Designing a minibinder against bacterial excinuclease ABC subunit C

Target, excinuclease ABC subunit C: MYYVYLIRSDAHAAQRYVGFTTDLKKRLAAHNAGKSLHTAKYRPWSLVSYHAFADKRRAQEFEHYLKSGSGKAFANKRFW

Starting binder: MSELSKQILEAVREHAPDASPVLRATLTLERSPADPDEEVLVVRFVDEDGETVGPSTVAKNPERAVGPAALAAKFLNLLLKGEL

Computed backbone of the complex, before any changes:
């Protein structure tokens, strides 16, 4: 399974991150261990949601959408 | 039908109007891939043939599953329109 996940900083609620992984447990632990440059500063992170895909291409398209201007706007309005 | 199921169906109708008449949503309890000792509510969209379309969607808090489901529905509608 291919996961697109959405996490939020516990201490800095405006800090949000969208990521892609095949191992959700390992990836979340890596963020909270400070092993990712983009997320280390705002640890700890909590999982808000994830979306599981059987097809890697579909997962990457979803991740790209969420990182686009229109996807961010939609998520800010309907999700976060 | 539960209130959560109704809210998810309403989100599908709002955000996936091009697919709304044919999509169904299923809700199942499954183990979390982030924590195998945790059960989570999984939302799946299925077509008339019973095939899963789009992602399986999970909110950490089941009471807040409508937002993640709306996000999946919006994405699915864009796929159907070729507008990704």
């Amino acid at each position: 399974m291919y996961y697109v996940y959405l996490i939020r900083s516990d201490a800095h609620a405006a800090q949000r991150y969208v990521g892609f992984t095949t191992d959700l447990k390992k990836r979340l632990a890596a963020h909270n261990a400070g092993k990712s440059l983009h997320t280390a500063k705002y640890r700890p992170w909590s999982l808000v949601s994830y979306h599981a895909f059987a097809d890697k291409r579909r997962a990457q398209e979803f991740e790209h959408y969420l990182k686009s201007g229109s996807g961010k706007a939609f998520a800010n309005k309907r999700f976060w | 039908m539960s209130e959560l199921s109704k809210q998810i169906l309403e989100a599908v109708r709002e955000h996936a109007p091009d697919a709304s008449p044919v999509l169904r949503a299923t809700l199942t309890l499954e183990r979390s891939p982030a924590d195998p000792d945790e059960e989570v509510l999984v939302v799946r969209f299925v077509d008339e043939d019973g095939e899963t379309v789009g992602p399986s969607t999970v909110a950490k808090n089941p009471e807040r599953a409508v937002g993640p489901a709306a996000l999946a529905a919006k994405f699915l509608n864009l796929l159907l329109k070729g507008e990704l």

All structures and outcomes were computed rather than measured, with each mutation judged by how a structure prediction model scored the interface.

Design 1. P33->A greatly increased predicted affinity. In a binder loop, proline had rested against target Y3 and Y50. Alanine kept both contacts and added a backbone hydrogen bond to Y50. Proline lacks an amide hydrogen, so freeing that backbone group may explain the gain. This became the best design so far.

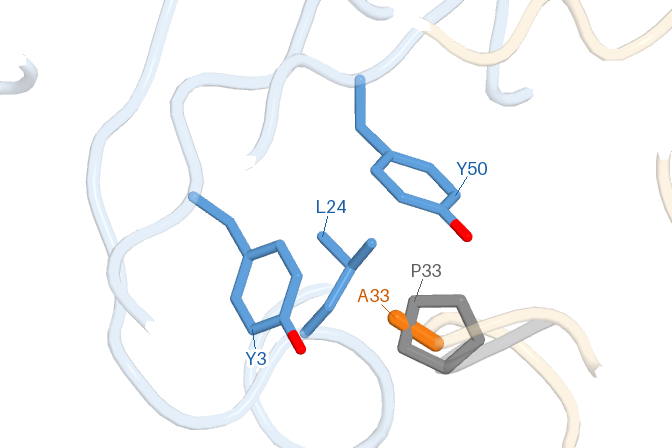
P33->A beside target Y3, L24 and Y50, with the old side chain gray, the new one orange and target residues blue. Dashes in these pictures mark polar contacts in a single prediction; the description keeps to bonds found in a majority of the models.

Design 2. P68->L/A72->Y/F75->Y was predicted to bind much worse and was dropped. All three sat in the binder's second helix. L68 added a contact with target H51, Y72 reached target H51, F53 and F62, and Y75 traded target F53 for Y65. Meanwhile binder T57 lost its hydrogen bond to target H51, and binder K60 its backbone pairing with target V48. The added bulk may have disturbed the neighboring strand pairing.

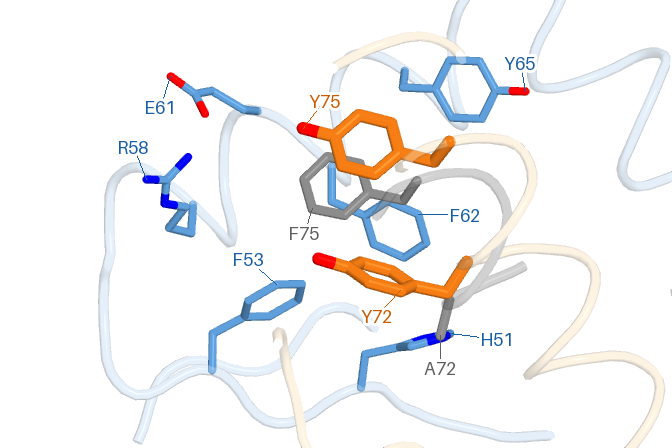
F75->Y and A72->Y with target H51, F53, E61, F62 and Y65.

Design 3. A59->E had a strongly negative predicted effect and was not kept. On the binder's third strand, both alanine and glutamate only grazed target V48 and S49, but the adjacent binder K60 lost its backbone bond and packing with V48. A longer, charged side chain probably fitted poorly at this end of the paired strands.

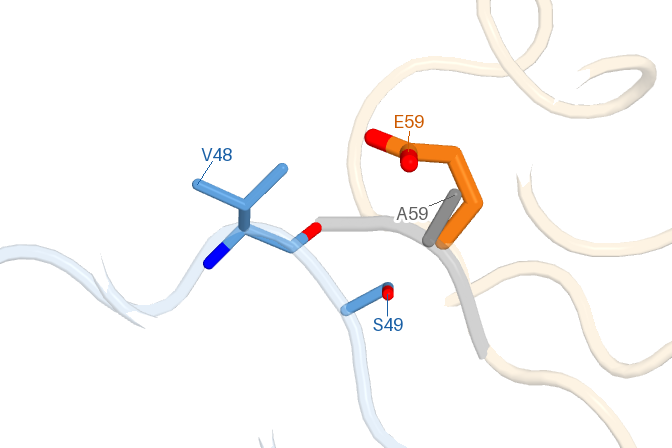
A59->E near target V48 and S49.

Design 4. K74->R left predicted affinity about the same, so lysine stayed. Both long side chains lay from the binder's second helix against target Y65 and F74. Arginine added a hydrogen bond to Y65, with no evident benefit.

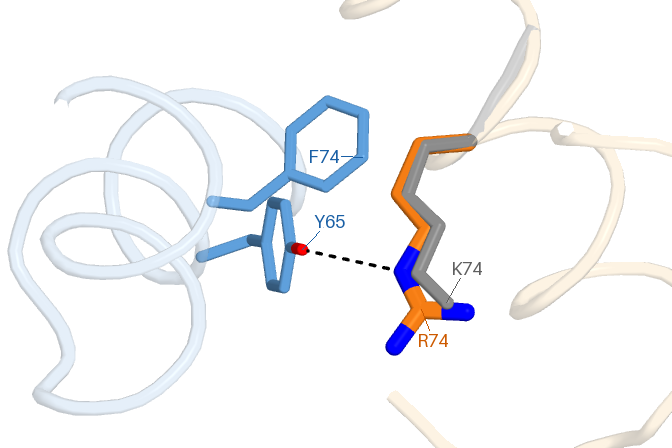
K74->R beside target Y65 and F74.

Design 5. V58->A made little difference to the score and was not adopted. Like valine, alanine on the binder's third strand touched target Y50 and formed a backbone hydrogen bond with it. The backbone seemed to matter more here than valine's extra methyl groups.

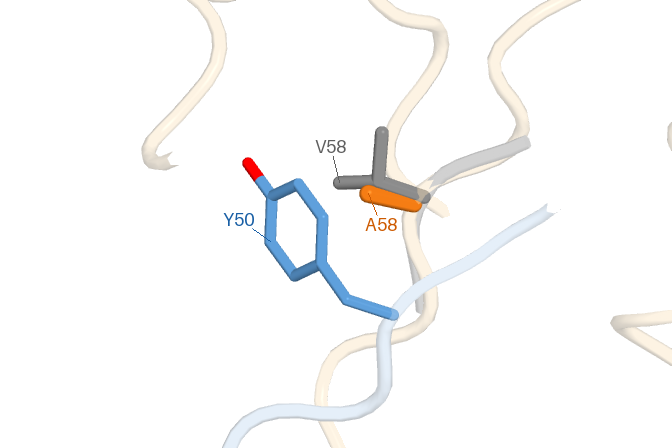
V58->A against target Y50.

Design 6. P55->V was far inferior by the score and was discarded. Just before the binder's third strand, valine touched target H51 and F53 as proline had. Elsewhere, binder H15 lost contact with target R78, and packing along the second helix was rearranged. The local contacts did not explain the drop, though proline's rigid ring may have helped position the strand.

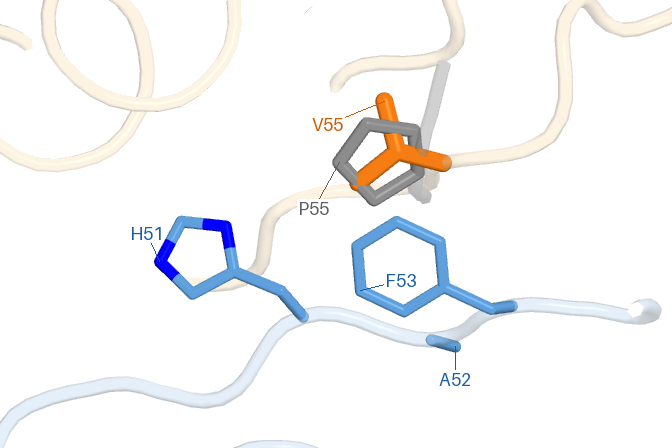
P55->V with target H51, A52 and F53.

Design 7. K74->S decreased predicted affinity, and lysine was retained. Serine still touched target F74 and hydrogen-bonded to target Y65, but no longer lay against the Y65 ring. As with arginine, that hydrogen bond brought no net gain, and the shorter side chain probably covered less of the aromatic surface.

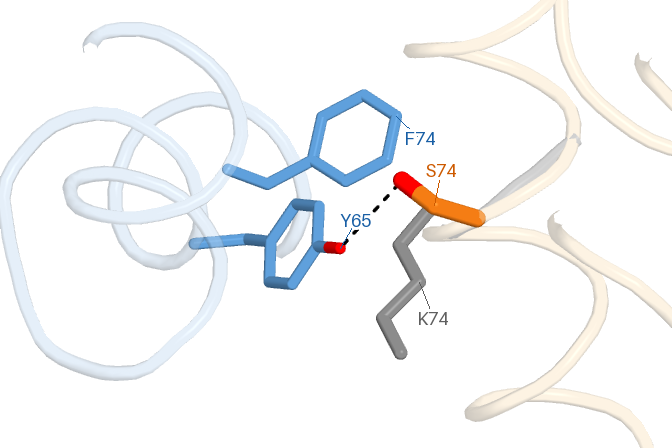
K74->S beside target Y65 and F74.

Design 8. S32->F/A34->E/F75->I was predicted to diminish binding sharply and was set aside. The model could not place this binder with confidence, so its new contacts were unknown. Previously, binder loop residues S32 and A34 had skimmed target Y50 and touched target L24, respectively, while binder F75 met target F53, E61 and F62. Added bulk or charge in the loop, or loss of the helix's aromatic ring, could have been responsible.

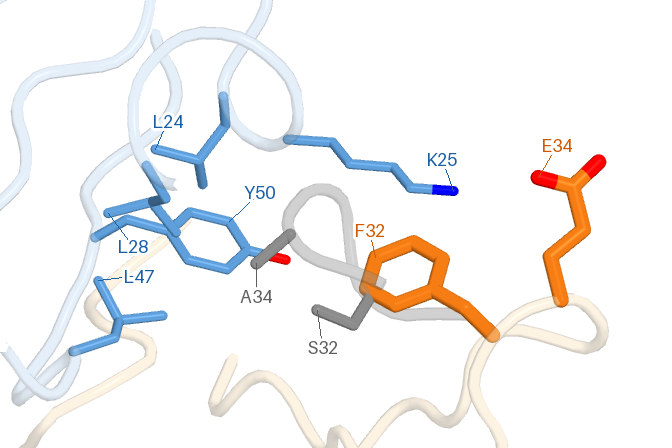
A34->E and S32->F laid onto the earlier design's pose, near target L24, K25, L28, L47 and Y50.

Design 9. With P55->Y, predicted affinity decreased greatly, and proline stayed. Tyrosine left target H51 and F53 for M1, Y50 and A52. It took over the backbone bond to A52 from binder S56, while binder T57 left H51 and paired with Y50. The strand had apparently slipped by one residue, again suggesting that proline helped set its position.

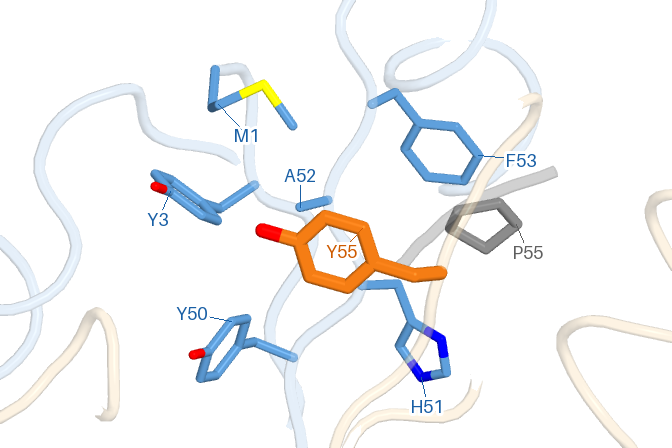
P55->Y among target M1, Y3, Y50, H51, A52 and F53.

Design 10. H15->F/T57->N/F75->W was predicted to bind better. F15, in the binder's first helix, kept histidine's contacts with target F74 and R78, and N57 kept threonine's hydrogen bond and packing with target H51. W75 retained target F53 and F62, left E61, and reached R58 and Y65. Binder L71 gained target H51, and binder L84 gained target Y65 as binder K74 lost it. The larger ring may have filled this aromatic patch better, but no mutation was tested alone. All three were carried forward with A33 as the best design so far.

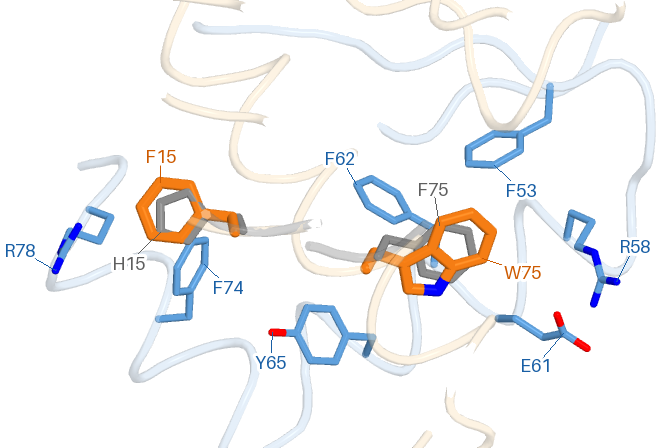
F75->W and H15->F with target F53, R58, F62, Y65, F74 and R78.

Design 11. V43->A/K74->R/L84->V scored as far inferior and was dropped. The binder shifted on the target: R74 lost lysine's contact with target F74, V84 lost leucine's contact with target Y65, and binder F15 also left F74. Position 43, on the binder's second strand, had no consistent target contact before or after. Since K74->R alone had been neutral earlier, weaker internal packing at 43 or the shorter terminal residue seemed likelier causes.

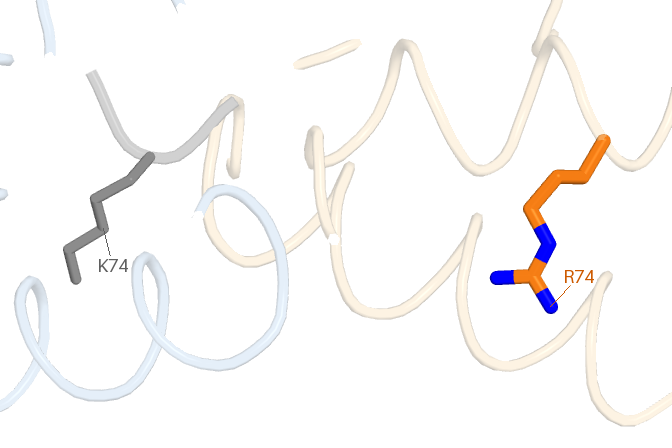
K74->R with the old binder laid onto the new pose, where no target residue is close enough to be drawn.

Design 12. The predicted effect of G67->E/L71->I/W75->M was negative, and none was kept. In the binder's second helix, E67 settled against target F79, which glycine had hardly reached. I71 gained target F62 but lost H51, L66 and A75, and M75 held only F62 of tryptophan's partners. Thinner hydrophobic packing was a plausible cause.

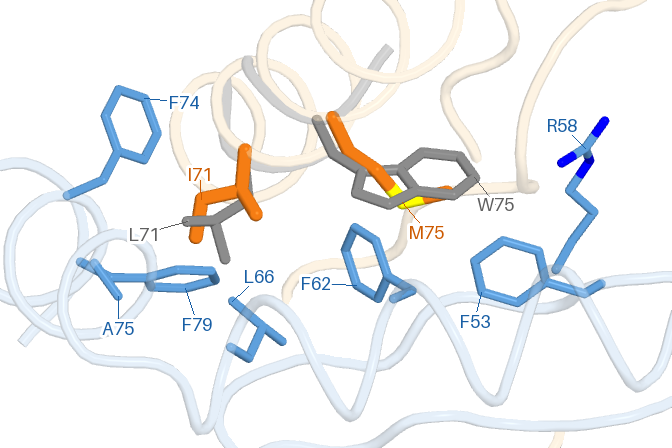
L71->I and W75->M among target F53, F62, L66, F74, A75 and F79.

Design 13. E14->G/A34->V/L78->R was predicted to bind much worse and was discarded. Glycine removed the salt bridge from the binder's first helix to target R78 and may have destabilized that helix. Binder V34 still touched target L24, and binder R78 still touched target Y65, while binder L71 lost target H51. The missing salt bridge was the clearest change, though its share of the loss was unknown.

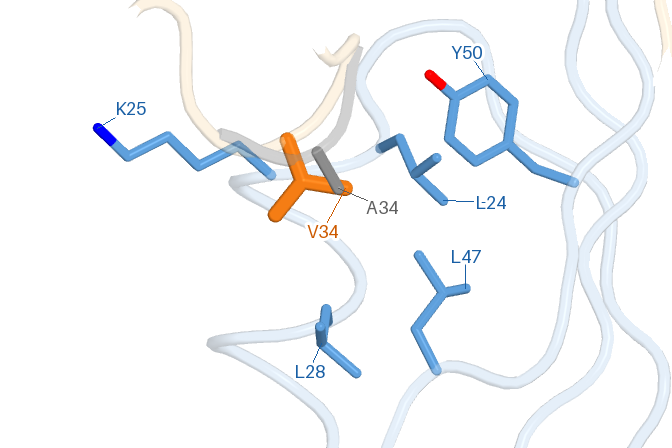
A34->V near target L24, K25, L28, L47 and Y50.

Design 14. Predicted affinity decreased with N57->S/K74->M/L84->I, which was not adopted. Binder S57 kept the hydrogen bond to target H51 but no longer packed against it, and binder L71 exchanged H51 for target F62. M74 added a contact with target Y65, while I84 lost one. Reduced packing around H51 may have outweighed the new contacts, which included a backbone hydrogen bond from binder P68 to H51.

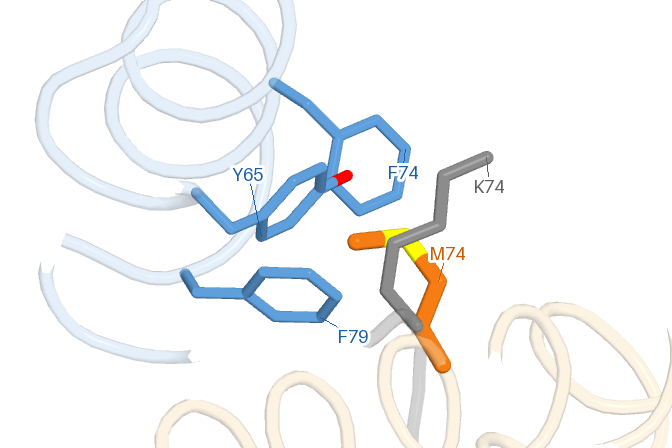
K74->M with target Y65, F74 and F79.

Design 15. S32->F/V58->T/A59->V had a large negative predicted effect and was dropped. No reliable binding arrangement emerged. Binder V58 had paired with target Y50, while binder S32 and A59 had only brushed the same target strand. Both designs containing F32 lacked a reliable placement, and both substitutions at 59 appeared in much poorer designs, hinting at little room at either site.

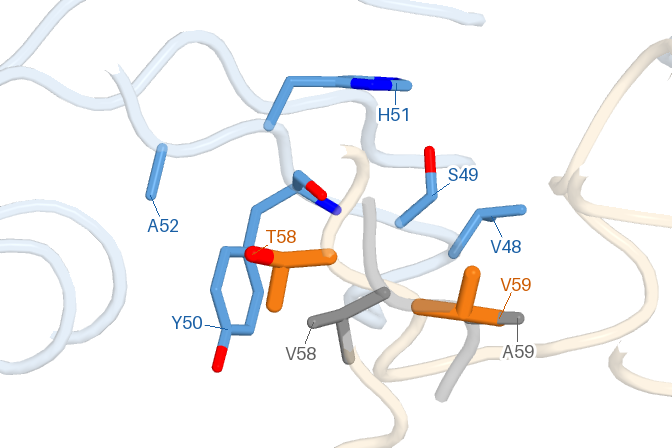
V58->T and A59->V laid onto the earlier design's pose, along target V48, S49, Y50, H51 and A52.

Design 16. F15->W/P55->S/L78->W was far inferior by the score and was set aside. Its placement was too uncertain to read contacts. The tryptophans replaced binder residues that had met target F74 and R78 (position 15) and Y65 (position 78), and may have been too large. Removing proline from beside target H51 and F53 could also have sufficed, given the earlier single mutations there.

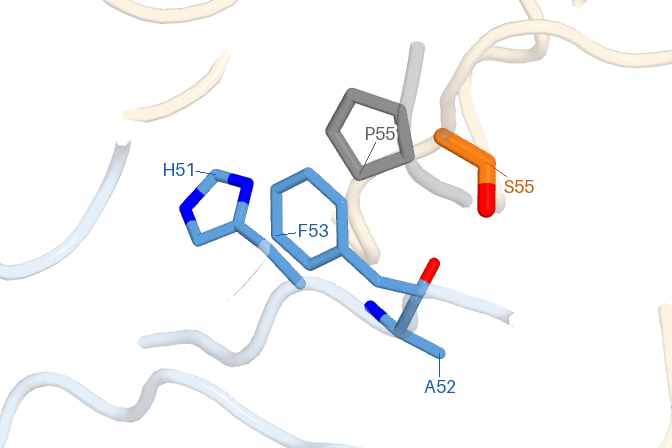
P55->S laid onto the earlier design's pose, near target H51, A52 and F53.

Design 17. K74->R, now in the design carrying W75, left predicted binding essentially unchanged, and lysine remained. Both side chains touched only target F74, consistent with two long, positively charged residues being interchangeable here.

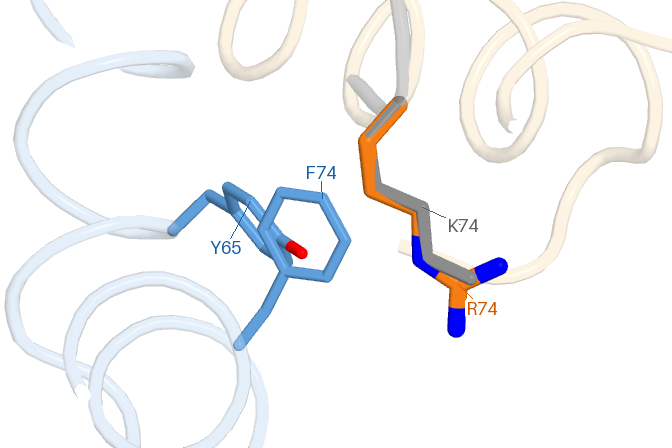
K74->R near target Y65 and F74.

Design 18. K60->I/R64->K/L71->K greatly decreased predicted affinity and was discarded. Binder L71 had nestled among target H51, L66, F74, A75 and F79, whereas lysine found no stable partner. The binder moved: I60 left target V48 for F79, K64 left the fringe of target F79 and W80 for S46, and the strand pairing slid by one residue. A charge in that largely hydrophobic pocket was a likely cause, though not an isolated one.

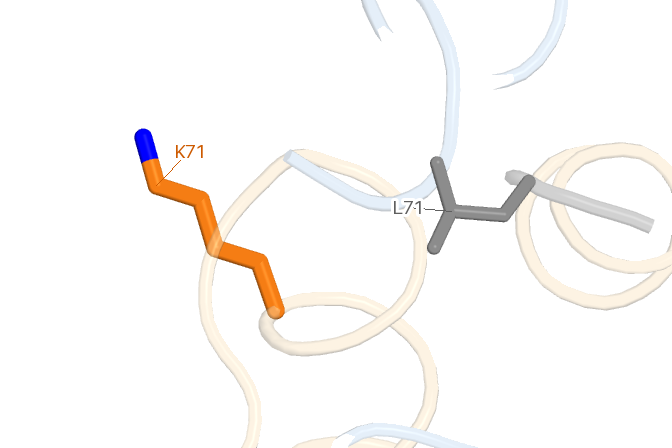
L71->K with the old binder laid onto the new pose, leaving no target residue near enough to be drawn.

Design 19. A33->P/K74->I/L79->R was predicted to bind worse and was not kept. Proline gained target L24 but lost the backbone hydrogen bond to target Y50, reversing design 1. I74 added a contact with target F79. Binder R79 formed a salt bridge with target E61 but brought a like charge close to target R58, which leucine had simply rested against. The lost bond and the repulsion may both have contributed.

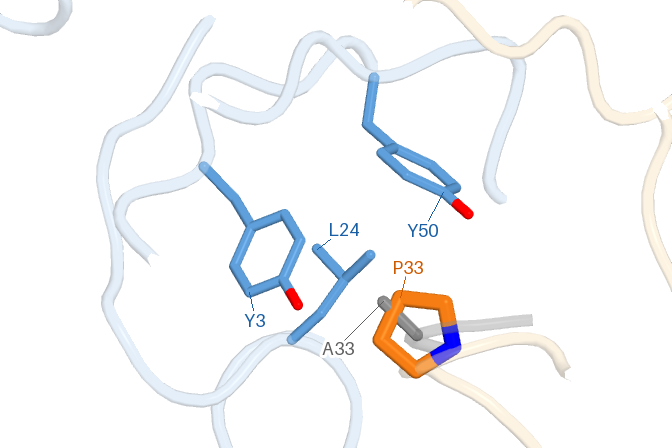
A33->P beside target Y3, L24 and Y50.

The best design overall was design 10, carrying H15->F/P33->A/T57->N/F75->W. It was predicted to bind far better than the starting binder, with a confidently modelled interface.

Final binder: MSELSKQILEAVREFAPDASPVLRATLTLERSAADPDEEVLVVRFVDEDGETVGPSNVAKNPERAVGPAALAAKWLNLLLKGEL

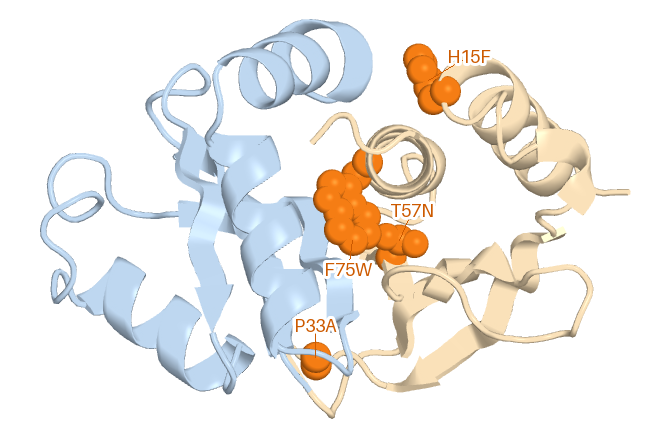
The whole final complex, with the target pale blue, the binder pale orange and the side chains that differ from the start shown as orange spheres.

The predictions favored a binder that paired with the target's exposed strand, with binder S56, V58 and K60 bonding through their backbones to target A52, Y50 and V48. Around that strand, they favored proline at binder position 55, a small residue at 59, and a side chain at 57 that both hydrogen-bonded to and packed against target H51. Position 58 tolerated alanine. In the nearby loop, alanine at 33 allowed a backbone bond to target Y50 and gave the only gain traced to a single mutation.

The target's helices appeared to want hydrophobic partners: binder L71 among target L66, F74, A75 and F79, a large aromatic such as binder W75 against target F53, F62 and Y65, and binder F15 against target F74 and R78, with binder E14 supplying the salt bridge to R78. Binder position 74 accepted lysine or arginine. The predictions argued against replacing binder P55, glutamate at 59, serine at 74 and proline at 33. Less certainly, since these came with other mutations, they disfavored bulk at 32 or 72, a smaller side chain at 75, and positive charge at 71 or 79.